# Editing a minibinder against HypA

The target is the hydrogenase maturation factor HypA from Aeromonas hydrophila subsp. hydrophila.

Target sequence: MHEMSLAMAAIDLAAEQATQRGFTKVTALWLEVGSFSCVDPDTIAFCFEAAAKGTAVEGAQLHFQHQAAEAWCYDCNKTVTLTERGQACPECGGYKLRVAQGDSLRITDIEVS

Starting binder sequence: QKKRIKFGQAYAFELISKLLKGKALNPPEDAKQFKDNPVFIKILERIRGFYSNEYVDMVLEFLQ

Structure prediction before any mutation:
């Protein structure tokens, strides 16, 4: 399951940073869920709670934010917002697009103590 | 006292997220900065049980 593996990775990386900075607990994480990420927030929250037991992250609160999918259009030389994978550029109708954000799950901040 | 800080491992986590979805046929060149990060390597080794061993070996080889 993608969500369990992601939860375990988040816990490991967050716990490492807290320890390196001289803290003992991670009490919250802020996650950005990209439109194209294919990540279900409820599922990852469930996996996170289970995987965090016995770690410095146990009991941490998860904050979810949406991240819009954006792509660079090489024909327009500008960033455009996409709503569906595989769609044409909404400005010019071309397909020379490179997705720049919104295709993954991200963690931006943690709360430590 | 609680303190909110930037997640310094944000790029490493995002890379793991993309690798787990199989979206990158090859890891991006800047992923090599994590070749000596023991937590990053530990995470890659952990996912062998959920994904193809051949895929994980390919990623680890690229990091060299």

All structures and outcomes here are computed rather than measured, with each edit judged by its predicted effect on the interface.

## Round 1: I to L at position 5, K to H at position 23

What happens when the binder's strand and a loop change together?

Result: The variant comes out behind the starting design, our first reference, in the prediction. Binder I5 lies against target I110 and V112, while binder K23 sits near the similarly charged target R85. The variant cannot be placed reliably, and neither edit can be blamed alone.

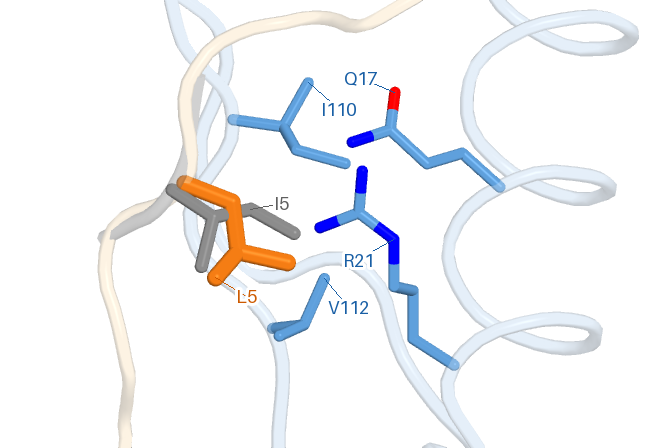
I to L at position 5, with the old side chain gray, the new one orange, and target Q17, R21, I110 and V112 blue. In every panel, a dashed line is a polar contact in that particular model; the description keeps to bonds found in a majority of the models.

## Round 2: I to R at positions 5 and 43

How does arginine fare in the strand and third helix?

Result: The modelled interface deteriorates. Both isoleucines touch hydrophobic surface, binder I5 at target I110 and V112, and binder I43 at target A9 and L13. Charge may suit one or both patches poorly, though the variant's placement is uncertain.

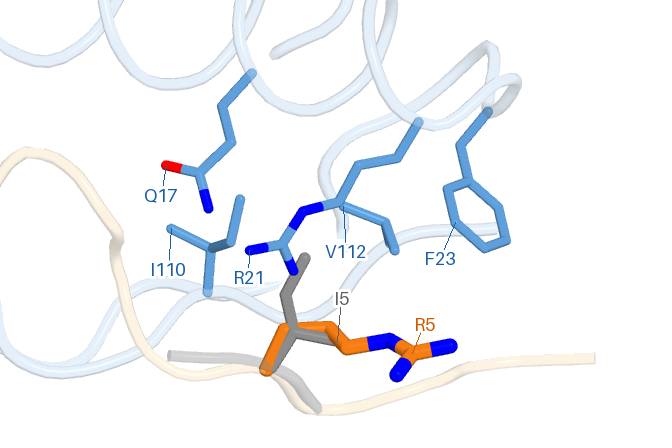
I to R at position 5, beside target F23, I110 and V112.

## Round 3: L to H at position 20

What does a polar ring do in the first helix?

Result: This edit falls behind in the prediction. Binder L20 rests against target S5 and L6, and its backbone hydrogen-bonds to target H2. Histidine yields no dependable arrangement, but is plausibly a poorer partner for the target's leucine.

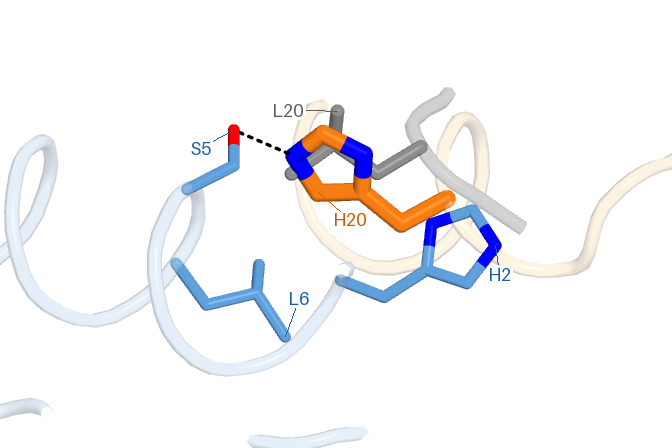
L to H at position 20, with target H2, S5 and L6.

## Round 4: E to D at position 14, N to K at position 37

What follows from a shorter acid and an added positive charge?

Result: The prediction is about level, and the reference stays. Binder E14 forms a salt bridge with target R106; D14 instead hydrogen-bonds to the backbone of target L105, perhaps an even trade. In a loop, binder N37 only grazes target E16, and K37 finds no lasting partner.

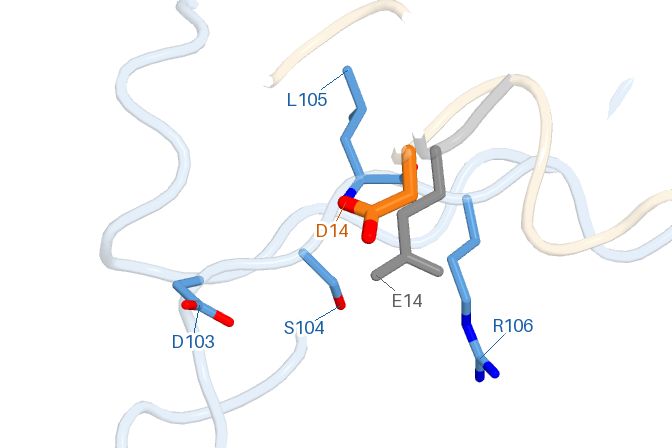
E to D at position 14, near target S104, L105 and R106.

## Round 5: A to S at position 12

Does an extra hydroxyl in the first helix matter?

Result: The modelled interface deteriorates. Binder A12 makes only glancing contact with target L13, and the serine variant has no trustworthy placement. The contacts do not explain this outcome.

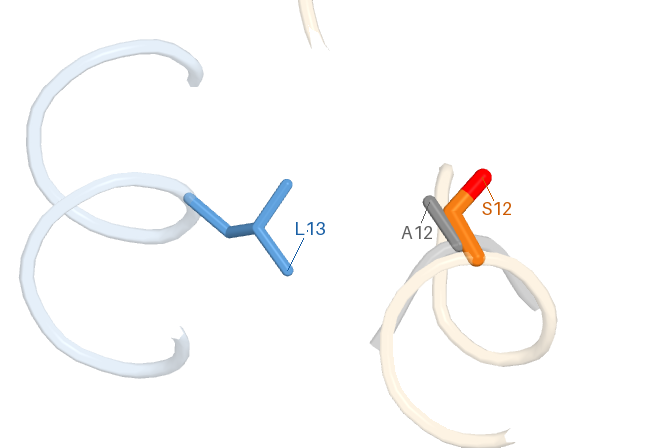
A to S at position 12, next to target L13.

## Round 6: F to E at position 7

What if an acid replaces a loop's aromatic ring?

Result: The variant comes out behind in the prediction. Binder F7 nestles between the target's helix, at L13 and A14, and its strand, from I107 to I110. Glutamate's contacts are uncertain, but burying a charge in this largely hydrophobic groove is probably costly.

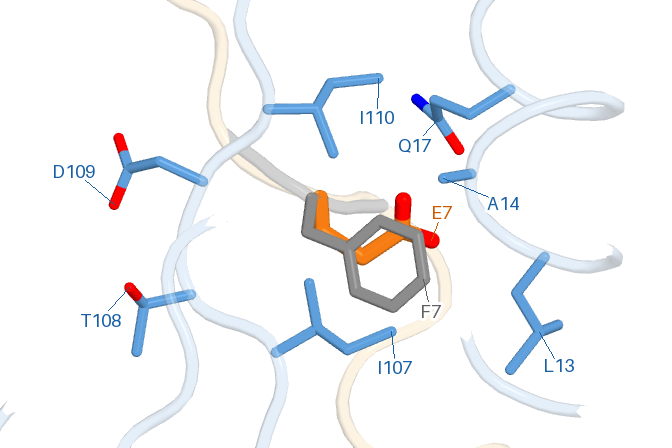
F to E at position 7, among target L13, A14, I107 and I110.

## Round 7: K to I at position 3, K to P at position 6

How does the strand respond to exchanging these lysines?

Result: The modelled interface holds about steady, and neither edit is kept. Binder K3 pairs its backbone with target V112, whereas I3 pairs with target I110 and touches R21, F23 and V112. Binder Q1 takes over the old pairing, suggesting the strand slides into a comparable register. Binder P6 loses the backbone hydrogen bond that K6 makes to target Q17.

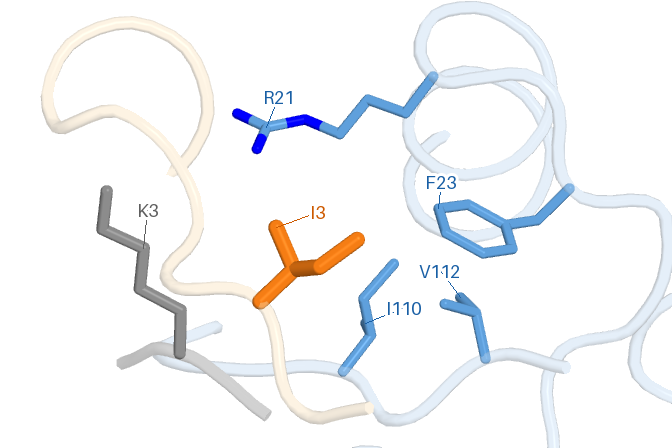
K to I at position 3, with the old binder laid onto the new pose beside target R21, F23, I110 and V112.

## Round 8: I to L at position 47

Does side-chain branching matter here in the third helix?

Result: The prediction is essentially unchanged, so the reference stands. Binder I47 just brushes target S5, and L47 has no consistent contact, so there may be little to gain or lose.

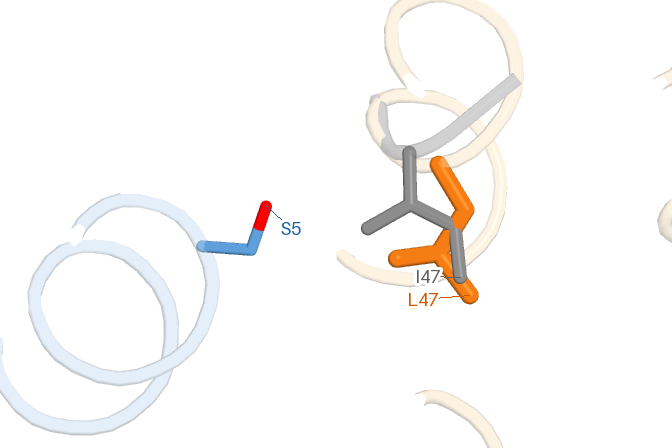
I to L at position 47, near target S5.

## Round 9: F to Q at position 13

How does an amide compare with the first helix's aromatic ring?

Result: Glutamine comes out behind in the prediction. Binder F13 reaches from the target's helix (L6, A9, A10, L13) to its strand (L105 to I107). The variant cannot be positioned with confidence, but a flexible polar chain likely fills this greasy pocket poorly.

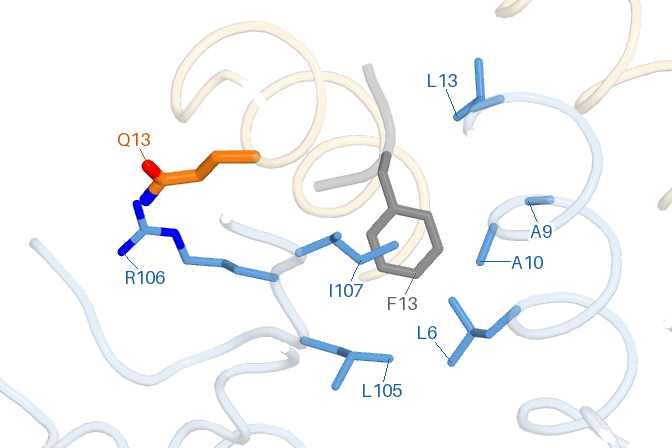
F to Q at position 13, with the variant laid onto the earlier design's pose among target L6, L13, L105 and I107.

## Round 10: K to P at position 6, Y to E at position 51

What happens when the strand proline is combined with an acid in a loop?

Result: The modelled interface improves greatly, and both edits enter the reference. Binder Y51 scarcely reaches target H2, while E51 hydrogen-bonds to target H2 and S5, both suitable donors for a carboxylate. Binder P6 keeps the backbone hydrogen bond to target Q17 and may stiffen the strand. The new bonds are a tempting explanation, but neither edit is tested alone.

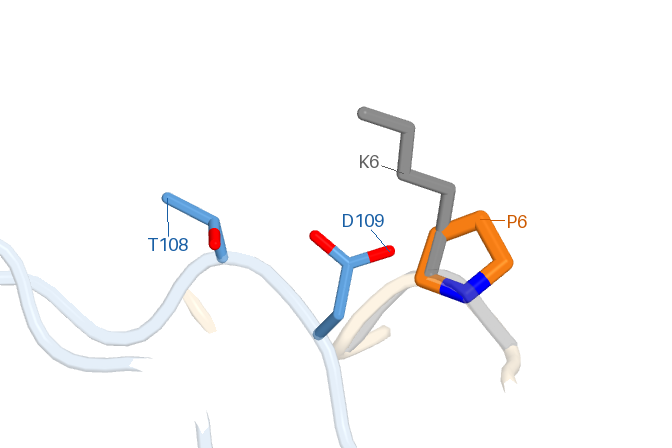
K to P at position 6, with target T108 and D109.

## Round 11: R to M at position 4, F to V at position 13

What comes of a neutral strand residue and a smaller hydrophobic helix residue?

Result: The pair lands far behind the new reference in the prediction. Binder R4 lies against target W30 and forms a salt bridge with target D109; M4 has only a backbone hydrogen bond to target R21. Binder V13 retains target L105 and I107 but loses the helix that F13 reaches. Either loss could contribute.

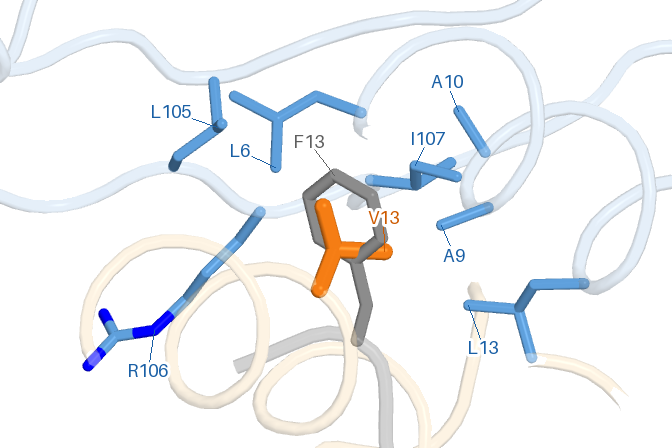
F to V at position 13, among target L6, L13, L105 and I107.

## Round 12: R to K at position 46

Does the kind of positive side chain matter in the third helix?

Result: The two are roughly tied in the prediction, and arginine stays. Both touch target M8 and form a salt bridge with target D12, suggesting either long, positive side chain serves.

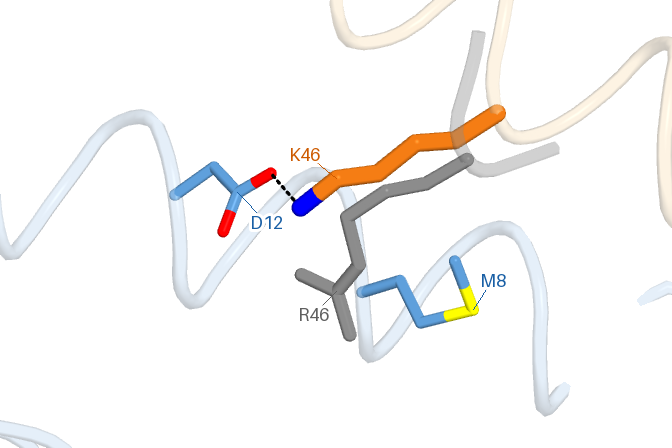
R to K at position 46, beside target M8 and D12.

## Round 13: S to A at position 17

What does removing a hydroxyl from the first helix do?

Result: The modelled interface fares about the same, and serine is retained. In the current reference, binder S17 only skims target L6, as does A17, so the hydroxyl seems to add little here.

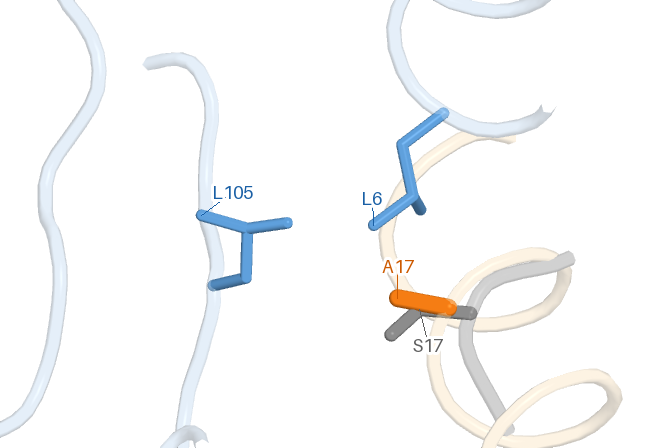
S to A at position 17, near target L6 and L105.

## Round 14: K to T at position 21

How does a short, neutral residue fare late in the first helix?

Result: Threonine comes out ahead in the prediction and joins the reference. Binder K21 hydrogen-bonds to the backbone of target S37, while T21 only lightly touches target H2, S37 and C38. Elsewhere, binder E14 gains a hydrogen bond to target S104. The local contacts do not explain the gain, though the helix may settle differently.

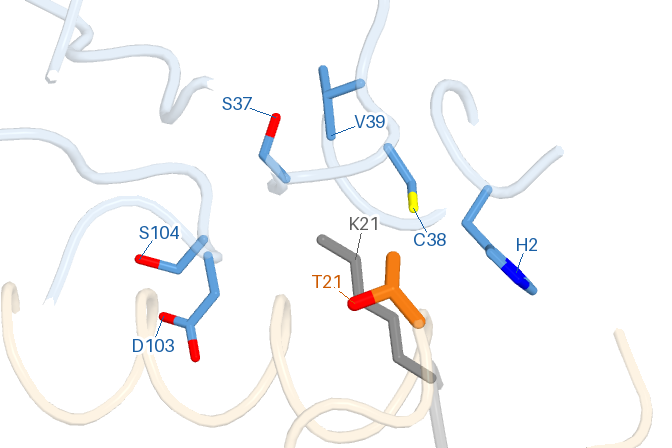
K to T at position 21, with target H2, S37, C38 and S104.

## Round 15: Q to D at position 9, F to V at position 13

What if the valine comes with an acidic loop edit?

Result: The modelled interface deteriorates, and both edits are dropped. Binder D9 trades Q9's contact with target L13 for a hydrogen bond to target Q17. Binder V13 again loses the target helix, which fits a need for bulk here, although valine is never tested alone.

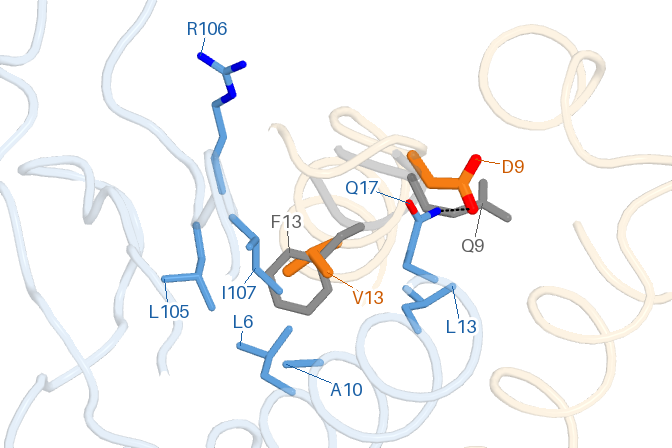
F to V at position 13 and Q to D at position 9, with target L13, Q17, L105 and I107.

## Round 16: I to A at position 43

What does trimming a side chain in the third helix do?

Result: The modelled interface improves, and the edit is kept. Binder I43 touches target A9, D12 and L13, whereas A43 touches only A9. Binder V39 picks up target D12 and L13, suggesting that a smaller neighbour lets the helices fit together more comfortably.

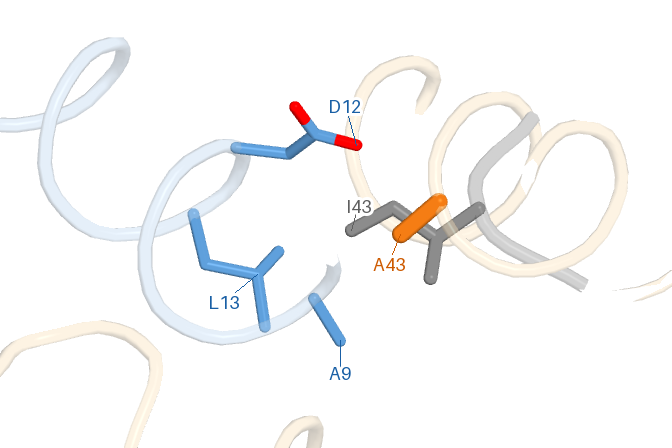
I to A at position 43, beside target A9, D12 and L13.

## The final design

The best design of the series is: QKKRIPFGQAYAFELISKLLTGKALNPPEDAKQFKDNPVFIKALERIRGFESNEYVDMVLEFLQ

It carries K to P at position 6, K to T at position 21, I to A at position 43 and Y to E at position 51. It comes out far ahead of the start in the prediction, with a confidently modelled interface.

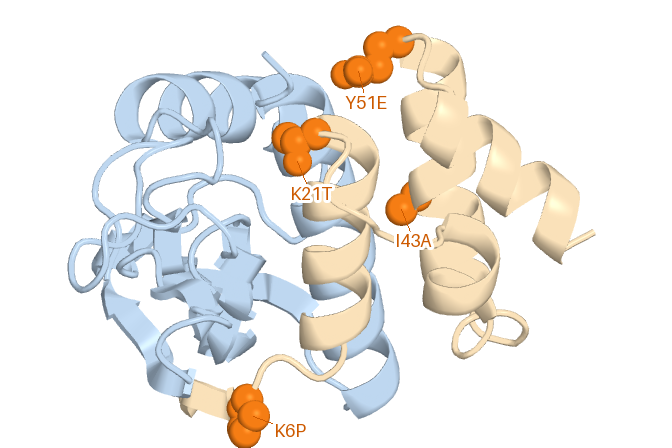
The final complex, with the target pale blue, the binder pale orange, and side chains that differ from the start as orange spheres.

## What HypA wants from a binder

The predictions favor large hydrophobic side chains, binder F7 and F13, between the target's helix and strand. Alongside them, a binder strand pairs with the backbone of target I110 and V112, with binder I5 covering those side chains and binder R4 meeting target W30 and D109.

Around this core, they favor a hydrophobic binder L20 against target L6, and arginine or lysine at binder position 46 opposite target D12. Alanine is preferred to isoleucine at binder position 43, and threonine to lysine at 21. Binder E51, which reaches target H2 and S5, is favored together with binder P6.

The predictions argue against polar replacements at binder positions 7, 12, 13 and 20. On the less direct evidence of paired edits, they also discourage shrinking binder F13 or replacing binder R4 or I5.